# Imm50 and a nanobody: one interface, one replacement at a time

How can a single small protein satisfy a surface that is greasy, polar and acidic all at once? That is the problem posed by this face of an Imm50 family immunity protein from Streptomyces. Strands present the target's Phe32, Tyr33, Val34 and Leu106, a row of threonines lies close by, and two acids, Asp30 and Glu69, sit among them. Beside the strands runs a loop containing Gly86, Pro87, Ala88 and Gln89, which offers little side chain to hold but plenty of backbone.

The target sequence is: MSASDWHRTLDHLGELGDLYETLPPLNLCDPFYVHFDEREESVTVGFTTTVEPSAPPPGWLENAVNTVEFYLLFSGVAEARVFGWGPAQAQHAGLAVKDGRVLATLGNPGTGVEFRARSVHVSKTRVYKAAVSP

The binder is a nanobody, a single antibody domain that touches its target mainly through three loops, CDR1, CDR2 and CDR3. Residues are numbered sequentially along each chain as shown, not by an antibody scheme.

The starting nanobody is: QVQLVESGGGLVQPGGSLRLSCAASGFGFSVNAMGWYRQAPGKQRELVARFVRGGITNYADSVKGRFTISGDNAKNTVYLQMNSLKPEDTAVYYCNAVVKGLGLFSRLEQYWGQGTQVTVSS

Predicted starting complex, target first:
Amino acid sequence: MSASDWHRTLDHLGELGDLYETLPPLNLCDPFYVHFDEREESVTVGFTTTVEPSAPPPGWLENAVNTVEFYLLFSGVAEARVFGWGPAQAQHAGLAVKDGRVLATLGNPGTGVEFRARSVHVSKTRVYKAAVSP
Amino acid sequence: QVQLVESGGGLVQPGGSLRLSCAASGFGFSVNAMGWYRQAPGKQRELVARFVRGGITNYADSVKGRFTISGDNAKNTVYLQMNSLKPEDTAVYYCNAVVKGLGLFSRLEQYWGQGTQVTVSS
């Protein structure tokens, strides 16, 4: 669905395209950050995934790196909604294109973030080890 | 909050087999990936095999065709079937889990098991 085909909504992949021949399905990526910027009419969503890159950067194996973090920058944002607030994990992350707009949905029924944007691209990518809990 | 319980290591002759298991216990999390790393004396810890949410698996080149990782998502458990063992497989094997806590935007954290010794010698 849109989680498997979300790469088709992107203007460009940025550095994420250097790591993956095929992007991980969006439902295997977990949001950890949302920033709404009304002045720029933008939303930035940060994701992490444990899906191993097909082309790992130098040091991946020797440093036991296990996490890819990337940010999607949505521009020309309208109709942004944040609704519900709770401890549930996101069941859904999706991007779809309709009438030349990107529709973004994150969360669960009754809890989440929804908005429409003119465009979206990957704005930053990095890799690291997930934090070790004591 | 999360504890990893490993089992299945031991001493085996070359060509033999062992099956490791690792279960993540606790609540308030979901498992994004589980897997096995190993560390031989004087060497760096290296990935052996990983089972990622969605059924994706990864293997080190040195174990492909001999080791098989599988998971039971209902039990937050991963298994490593090790066949055709070689003396070079001798190491402490550590279970690793990458988990996500509750909350729409919680960050990933990882946990390590205590390690289990696998020794392959004639």
């Amino acid at each position: 669905m849109s989680a498997s085909d979300w790469h088709r909504t992107l203007d460009h992949l940025g550095e994420l395209g250097d790591l993956y021949e095929t992007l991980p399905p969006l439902n295997l990526c977990d949001p950890f950050y949302v920033h709404f910027d009304e002045r720029e009419e933008s939303v930035t969503v940060g994701f992490t995934t444990t899906v191993e890159p097909s082309a790992p950067p130098p040091g991946w194996l020797e440093n036991a790196v296990n996490t890819v973090e990337f940010y999607l920058l949505f521009s020309g944002v309208a109709e942004a909604r944040v609704f519900g607030w709770g401890p549930a994990q996101a069941q859904h992350a999706g991007l779809a294109v309709k009438d030349g707009r990107v529709l973004a949905t994150l969360g669960n029924p009754g809890t989440g973030v929804e908005f429409r944007a003119r465009s979206v691209h990957v704005s930053k990518t990095r890799v690291y080890k997930a934090a070790v809990s004591p | 909050q999360v504890q990893l319980v490993e089992s299945g290591g031991g001493l085996v002759q070359p060509g033999g087999s062992l099956r490791l298991s690792c279960a993540a216990s606790g609540f308030g999390f979901s498992v994004n990936a589980m897997g096995w790393y190993r560390q031989a004396p004087g060497k760096q810890r290296e990935l052996v095999a990983r089972f990622v949410r969605g059924g994706i698996t990864n293997y080190a080149d040195s174990v492909k065709g001999r080791f098989t990782i599988s998971g039971d998502n209902a039990k937050n458990t991963v298994y490593l079937q090790m066949n055709s063992l070689k003396p070079e497989d001798t190491a402490v094997y550590y279970c690793n889990a990458v988990v996500k806590g509750l909350g729409l935007f919680s960050r990933l954290e990882q946990y390590w098991g205590q390690g289990t010794q696998v020794t392959v010698s004639s």

In the starting model, CDR3 does most of the work. The binder's Phe105 lies against the target's Phe32 and its neighbors, Arg107 reaches Glu69, and Gln110 pairs with the strand edge near Ala131 and Ser133. CDR1 and CDR2 cover the area around the target's Asp30, Thr50 and Val51.

Every structure here is a computer model, and every effect is judged from how well a structure prediction program rates the modelled interface, not from an experiment. Whether any of these designs truly binds is unknown. Each variant is compared with the working design, which changes only when a variant is predicted to improve on it.

## p.Arg107Ile

Evaluate p.Arg107Ile: better binder, worse binder, or equivalent? Predicted to be a worse binder, so the working design keeps arginine.

Arg107 is in CDR3. It lies against the target's Phe32, forms a salt bridge with Glu69 and hydrogen-bonds to Tyr128, although the target's Arg126, of like charge, is also near. With isoleucine, the model no longer places the interface with confidence. A likely reason is that isoleucine has neither the charge for Glu69 nor a polar group for Tyr128.

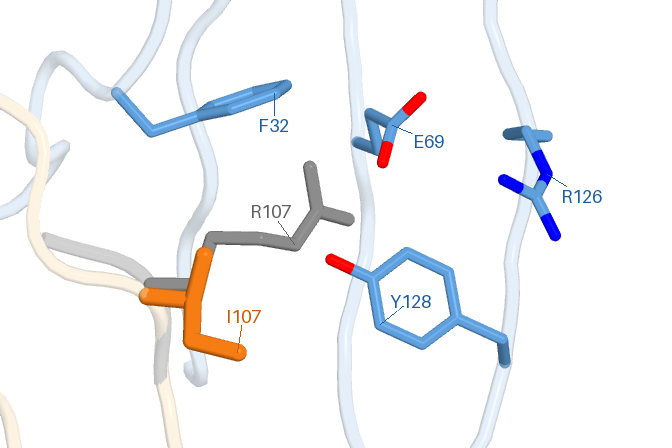
Close-up of p.Arg107Ile, with the old side chain in gray, the new one in orange and the target's Phe32, Glu69, Arg126 and Tyr128 in blue. Here and below, any dashes link polar atoms that lie close in one sampled model; the text goes by what most predictions agree on, which may be fewer bonds.

## p.Arg107His

I'm tempted to drop p.Arg107His from the panel. Would that mean missing a better binder? No, drop it; binding is predicted to decline, and arginine stays.

Histidine keeps the contact with the target's Phe32, and the binder's Phe105 picks up Leu106. The salt bridge to Glu69 and the hydrogen bond to Tyr128 are both gone. Histidine is shorter than arginine and less reliably charged, which probably explains why keeping the Phe32 contact is not enough.

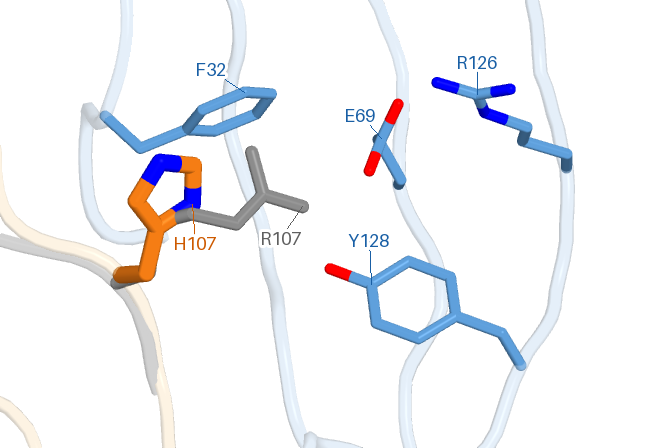
Close-up of p.Arg107His with the target's Phe32, Glu69, Arg126 and Tyr128.

## p.Gly101Tyr/p.Leu104Asp

Would p.Gly101Tyr/p.Leu104Asp be a gain or a loss for binding to the target? A loss, and a large one by prediction; neither replacement is carried forward.

Both positions are in CDR3, along the target's loop. Gly101 hydrogen-bonds to Gln89 through its own backbone. Leu104 pairs backbone to backbone with Ala88, while its side chain rests on Ala90 and Thr111. The variant has no confidently modelled interface. Aspartate puts a charge where a greasy side chain sat, and tyrosine adds bulk where there was none. Either could be responsible, and this pair cannot say which.

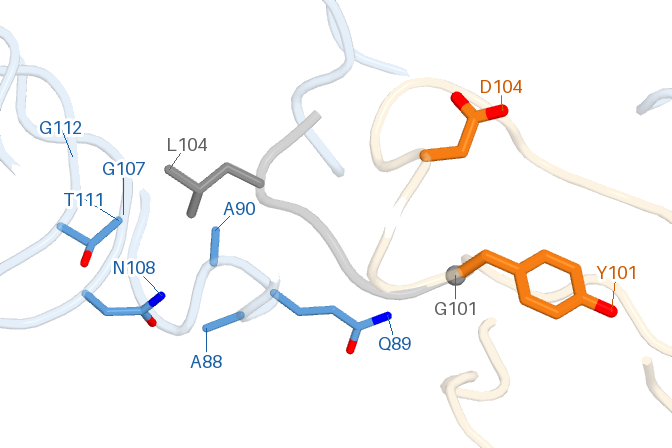
Close-up of p.Gly101Tyr/p.Leu104Asp, laid onto the earlier design's pose, with the target's Ala88, Gln89, Ala90 and Thr111 among the residues drawn.

## p.Gly103Phe/p.Ser106Asn

Is p.Gly103Phe/p.Ser106Asn expected to be affinity-enhancing or affinity-reducing? Expected to be strongly reducing, so the working design is unchanged.

Gly103, in CDR3, pairs backbone to backbone with the target's Pro87. Ser106, a little further along the loop, only grazes Pro31 and Phe32. No trustworthy placement comes out of the model for the double variant, so the new contacts cannot be read. The added bulk of phenylalanine is a plausible culprit, but asparagine arrives with it and the two effects are not separated.

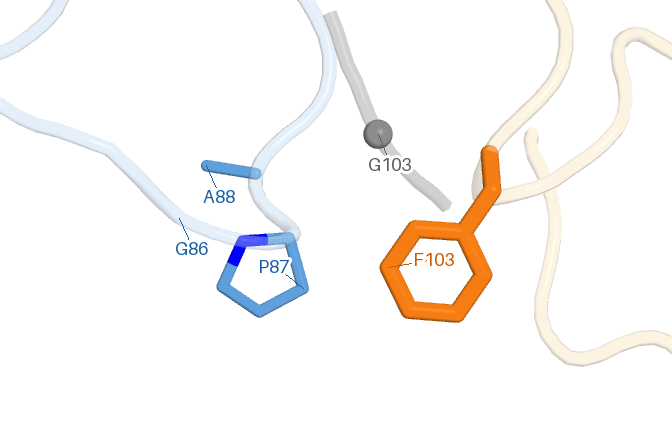
Close-up of p.Gly103Phe, laid onto the earlier design's pose, with the target's Gly86, Pro87 and Ala88.

## p.Leu102Thr

Does the p.Leu102Thr variant hold on to the target more tightly? Seemingly not; its predicted grip stays similar, and leucine is retained.

Leu102 sits in CDR3 with its side chain against the target's Pro87. Threonine is smaller and more polar, and it makes only light contact with Pro87 and Gln89. Losing that packing costs little in the prediction, which suggests that the leucine side chain contributes modestly here.

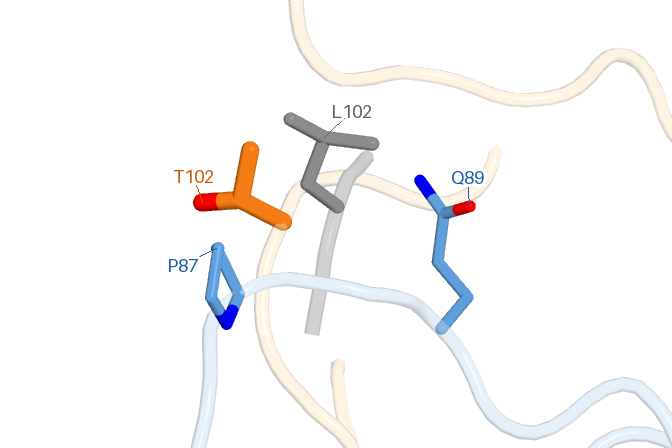
Close-up of p.Leu102Thr with the target's Pro87 and Gln89.

## p.Arg50Trp

I'd welcome your opinion on whether p.Arg50Trp pushes the affinity of the binder up or down. Down, and far down, according to the prediction; Arg50 stays.

Arg50 lies at the start of CDR2, where its side chain hydrogen-bonds to the backbone of the target's Thr50. Tryptophan is large and flat, with much less capacity for hydrogen bonding, and the model finds no placement it can trust. The likely trouble is the loss of a long, charged side chain that can satisfy exposed backbone.

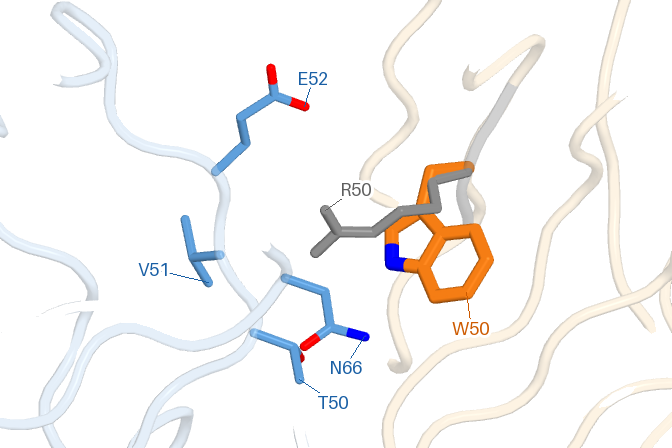
Close-up of p.Arg50Trp, laid onto the earlier design's pose, with the target's Thr50, Val51, Glu52 and Asn66.

## p.Asn58Tyr

Evaluate p.Asn58Tyr: better binder, worse binder, or equivalent? Equivalent, by prediction, so asparagine remains in the working design.

Asn58 is at the far end of CDR2, resting on the target's Glu52. Tyrosine rests on the same residue. Elsewhere, the binder's Arg107 is no longer flagged as close to the like-charged Arg126. A bigger, aromatic side chain thus finds no new partner here, which fits the flat result.

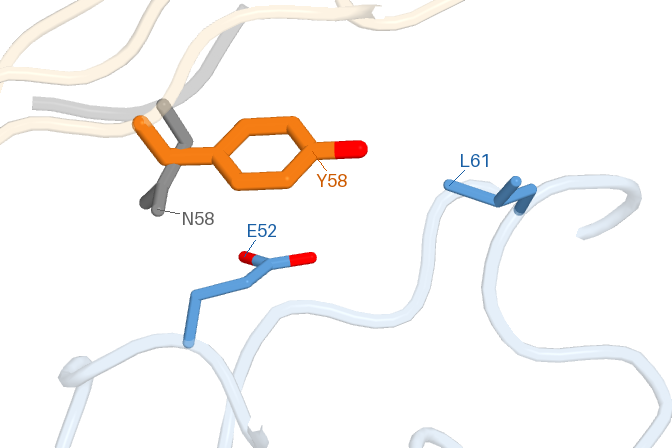
Close-up of p.Asn58Tyr with the target's Glu52 and Leu61.

## p.Val98Ser

I'm tempted to drop p.Val98Ser from the panel. Would that mean missing a better binder? No; it is predicted to bind about the same, and valine is kept.

Val98 opens the CDR3 contact, packed on the target's Thr50. The smaller, polar serine only brushes Thr50 and Asn66. Further along CDR3, Glu109 loses its hydrogen bond to Ser133 and Gln110 loses one to the backbone of Ala130, while Phe105 gains contact with Leu106. On paper that looks like a net loss, so the contacts do not really explain the unchanged result.

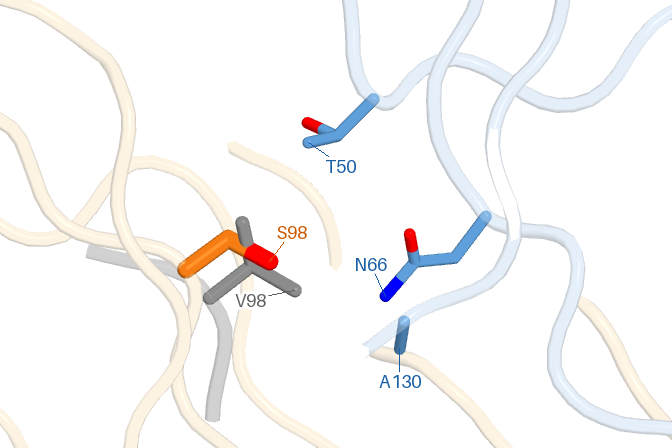
Close-up of p.Val98Ser with the target's Thr50, Asn66 and Ala130.

## p.Ile56Leu

Would p.Ile56Leu be a gain or a loss for binding to the target? Neither one, as far as the prediction shows, and isoleucine stays.

Ile56 is in CDR2, packed on the target's Val51, and leucine packs there too. The two side chains are equally greasy and the same size, so an even result is unsurprising. The model also drops the backbone pairing between the binder's Gly103 and the target's Pro87, with no visible penalty.

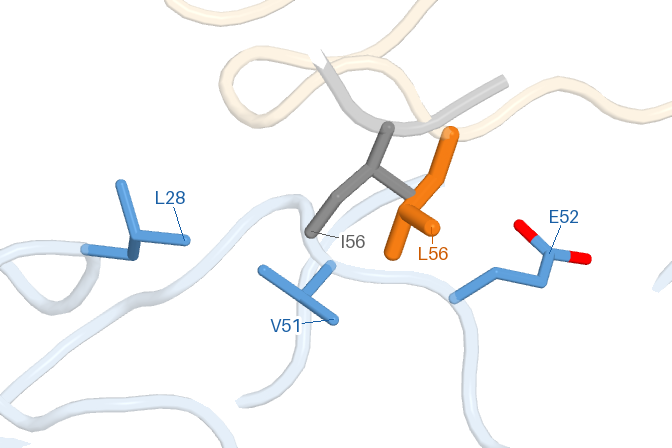
Close-up of p.Ile56Leu with the target's Leu28, Val51 and Glu52.

## p.Val52Glu

Is p.Val52Glu expected to be affinity-enhancing or affinity-reducing? Expected to be reducing, so the working design keeps valine.

Val52, also in CDR2, packs against the target's Val51. Once glutamate replaces it, the modelled interface is no longer confident. The probable reason is polarity: a charged side chain is a poor match for a greasy neighbor.

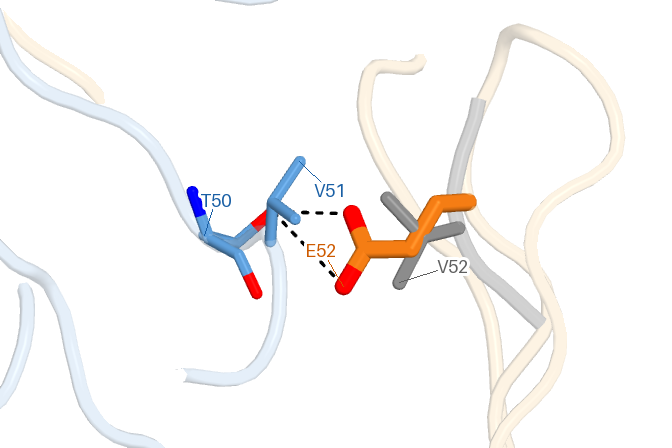
Close-up of p.Val52Glu with the target's Thr50 and Val51.

## p.Leu104Arg

Does the p.Leu104Arg variant hold on to the target more tightly? Seemingly not; its predicted grip loosens greatly, and leucine stays.

This replacement tests Leu104 alone. In the working design its side chain rests on the target's Ala90 and Thr111, and its backbone pairs with Ala88. With arginine, the model cannot settle on an interface. Position 104 has now met a negative charge, in company with a second replacement, and a positive one by itself, and both variants fare very badly. That suggests the spot disfavors charge of either sign.

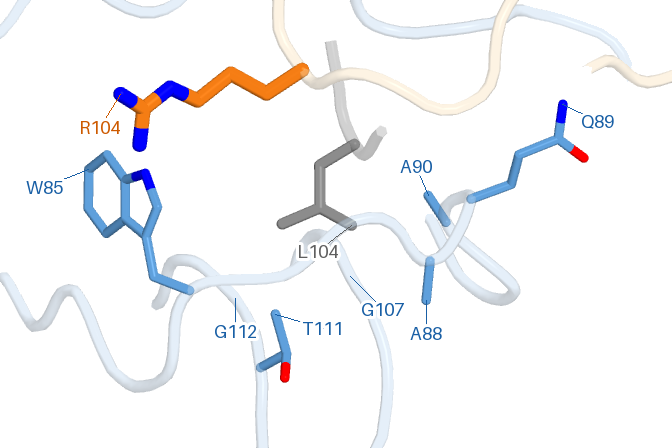
Close-up of p.Leu104Arg, laid onto the earlier design's pose, with the target's Ala88, Gln89, Ala90 and Thr111 among the residues drawn.

## p.Val98Ile

I'd welcome your opinion on whether p.Val98Ile pushes the affinity of the binder up or down. Up, by prediction, and isoleucine enters the working design.

Valine packs on the target's Thr50; isoleucine, one carbon larger, packs on both Thr50 and Asn66. The wider greasy contact is a reasonable explanation. Since serine at this position was predicted to do no harm, the gain seems to come from filling more space, not from a strict need for a greasy residue.

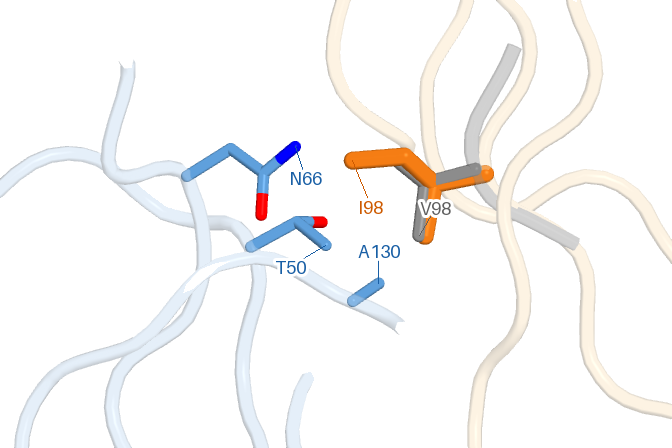
Close-up of p.Val98Ile with the target's Thr50, Asn66 and Ala130.

## p.Gly103Val

Evaluate p.Gly103Val: better binder, worse binder, or equivalent? Equivalent, by prediction, so glycine stays beside the new Ile98.

The contacts reshuffle along the target's loop. Position 103 gives up its backbone pairing with Pro87, and Lys100 and Gly101 lose their backbone hydrogen bonds to Gln89. In return, Leu102 pairs backbone to backbone with Ala88, and Phe105 reaches Leu106. Valine itself only skims Gln91. These losses and gains may roughly cancel, and a side chain at 103 is evidently not ruled out.

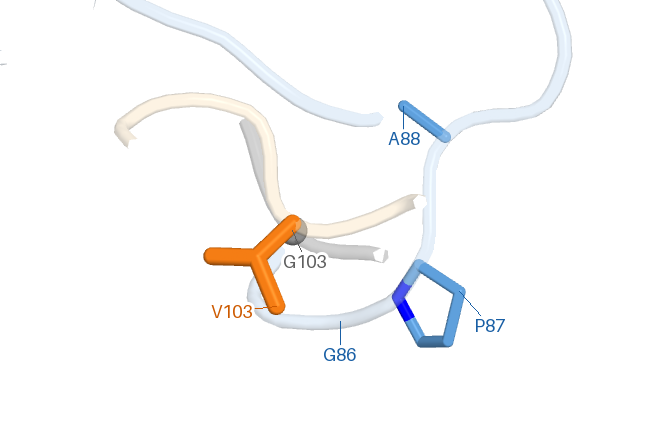
Close-up of p.Gly103Val with the target's Gly86, Pro87 and Ala88.

## p.Gly54Pro/p.Leu108Phe

I'm tempted to drop p.Gly54Pro/p.Leu108Phe from the panel. Would that mean missing a better binder? No, drop it; predicted binding declines steeply, and neither replacement is kept.

Gly54, in CDR2, lightly touches the target's Leu28. Leu108, in CDR3, makes slight contact with many residues, among them Asp30, Thr48, Thr50 and Ala130. The variant yields no reliable interface. Proline stiffens a loop, and phenylalanine needs more room than leucine in a spot with many neighbors. Either might do the damage, and the pair leaves the question open.

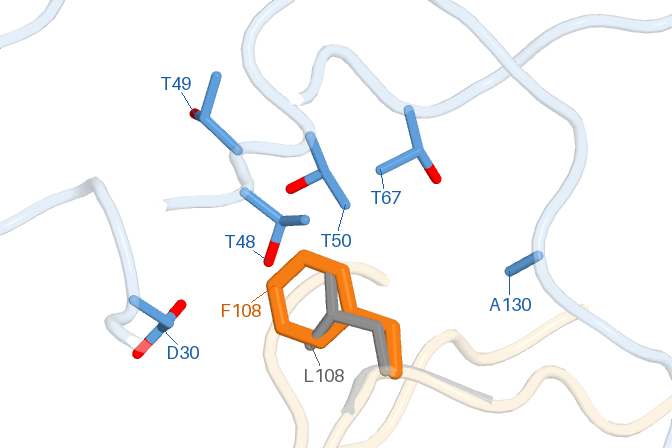
Close-up of p.Leu108Phe with the target's Asp30, Thr48, Thr50 and Ala130 among the residues drawn.

## p.Asn32Arg

Would p.Asn32Arg be a gain or a loss for binding to the target? A gain, by prediction, and Arg32 joins Ile98 in the working design.

Position 32 is in CDR1, facing the target's Asp30. Asparagine offers that acid a hydrogen bond; arginine packs on it and forms a salt bridge. Opposite charges meeting is the likely source of the improvement. The binder's Phe105 also gains contact with Leu106.

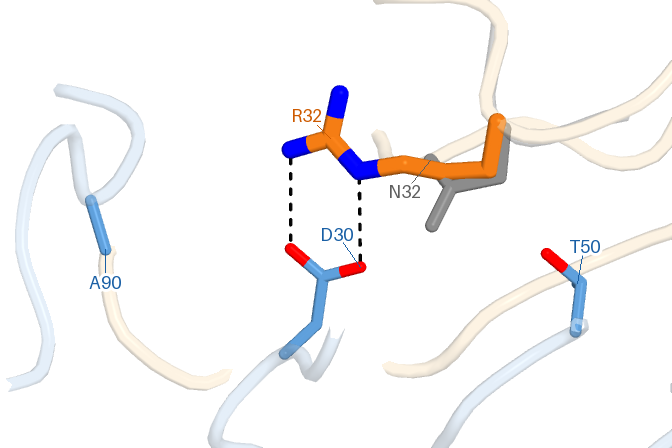
Close-up of p.Asn32Arg with the target's Asp30, Thr50 and Ala90.

## p.Gly101Gln/p.Ser106Trp

Is p.Gly101Gln/p.Ser106Trp expected to be affinity-enhancing or affinity-reducing? Expected to be strongly reducing, so both original residues stay.

Gly101 uses its backbone to hydrogen-bond to the target's Gln89, and Ser106 grazes Pro31 and Phe32. The model has no confident interface for the variant. Both replacements add considerable size to a tightly applied loop, which may be the problem, but their shares cannot be told apart.

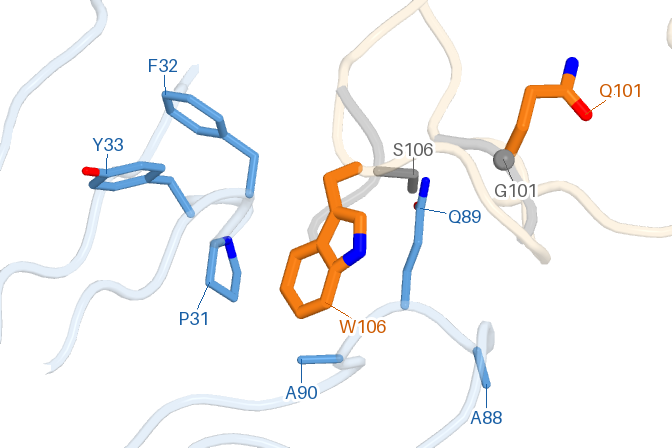
Close-up of p.Gly101Gln/p.Ser106Trp with the target's Pro31, Phe32, Ala88 and Gln89 among the residues drawn.

## p.Arg53His/p.Gly103Tyr

Does the p.Arg53His/p.Gly103Tyr variant hold on to the target more tightly? Seemingly yes, by prediction, and both replacements enter the working design.

Arg53, in CDR2, has a salt bridge with the target's Asp30, a hydrogen bond to the backbone of Asn27 and packing on Leu28. Histidine keeps only the packing. At 103, glycine's backbone pairing with Pro87 and Ala88 gives way to tyrosine's side chain lying on Gly86 and Pro87. Nearby, Leu102 now pairs with Ala88 and Leu104 touches Pro31 and Gln91, while backbone hydrogen bonds from Lys100, Gly101 and Leu104 disappear. Tyrosine's broad ring on the loop may outweigh what histidine gives up, especially as Arg32 still holds Asp30, but the two replacements are not tested apart.

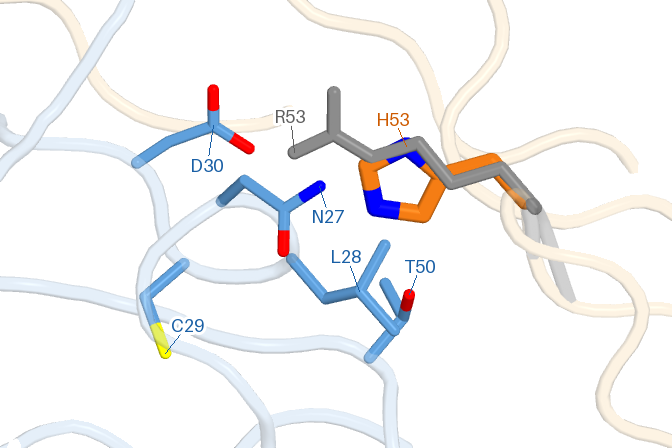
Close-up of p.Arg53His with the target's Asn27, Leu28, Asp30 and Thr50 among the residues drawn.

## p.Arg50Tyr

I'd welcome your opinion on whether p.Arg50Tyr pushes the affinity of the binder up or down. Down, sharply, by prediction, and Arg50 stays.

In the working design, the Arg50 side chain hydrogen-bonds to the backbone of the target's Thr50 and Asn66 and packs on both. Tyrosine contacts Leu28 instead, and the whole binder shifts. Arg32 loses its backbone hydrogen bond to Thr50, Val52 leaves Val51, and Asn58 leaves Glu52. Like tryptophan before it, tyrosine is aromatic and uncharged, and apparently cannot stand in for arginine.

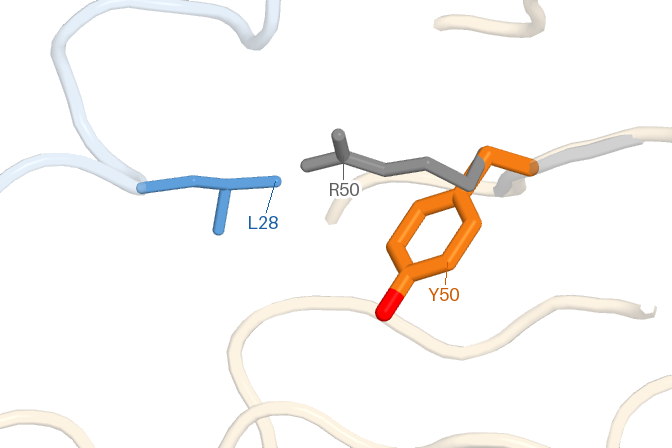
Close-up of p.Arg50Tyr, with the old binder laid onto the new pose, and the target's Leu28.

## The final design

The best design carries p.Asn32Arg/p.Arg53His/p.Val98Ile/p.Gly103Tyr and is predicted to bind far better than the starting nanobody. Its modelled interface is confident.

The final sequence is: QVQLVESGGGLVQPGGSLRLSCAASGFGFSVRAMGWYRQAPGKQRELVARFVHGGITNYADSVKGRFTISGDNAKNTVYLQMNSLKPEDTAVYYCNAIVKGLYLFSRLEQYWGQGTQVTVSS

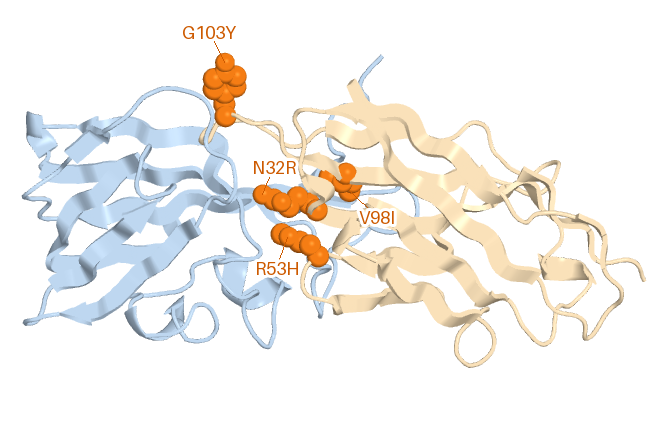
The whole final complex, with the target in pale blue, the binder in pale orange and the side chains that differ from the start shown as orange spheres.

## What this target wants from a binder

The predictions favor positive charge facing the target's acids. Arginine at 32 suits Asp30, and arginine at 107 suits Glu69 and Tyr128, where neither isoleucine nor histidine replaces it. Arginine at 50 has a different job, gripping the backbone of Thr50 and Asn66, and both aromatic substitutes fare very badly.

Between these anchors, greasy side chains are favored. Position 98 gains from isoleucine, though it tolerates serine. Position 52 is best left as valine, not glutamate, and position 104 as leucine, since charge there looks very costly. Phe105 and Gln110 make extensive contacts in the final model, but no variant tests them.

Along the target's Pro87 loop, tyrosine at 103 looks promising, with the reservation that it arrives together with histidine at 53. Valine at 103 is neutral, and phenylalanine fails only in company with another replacement. Positions 56, 58 and 102 each accept the one replacement tried.

What the predictions advise against is charge in the greasy patches and loss of the arginines at 50 and 107. Caution also seems wise with added bulk at 101, 106 and 108, or proline at 54, although these appear only in pairs and the blame stays unassigned.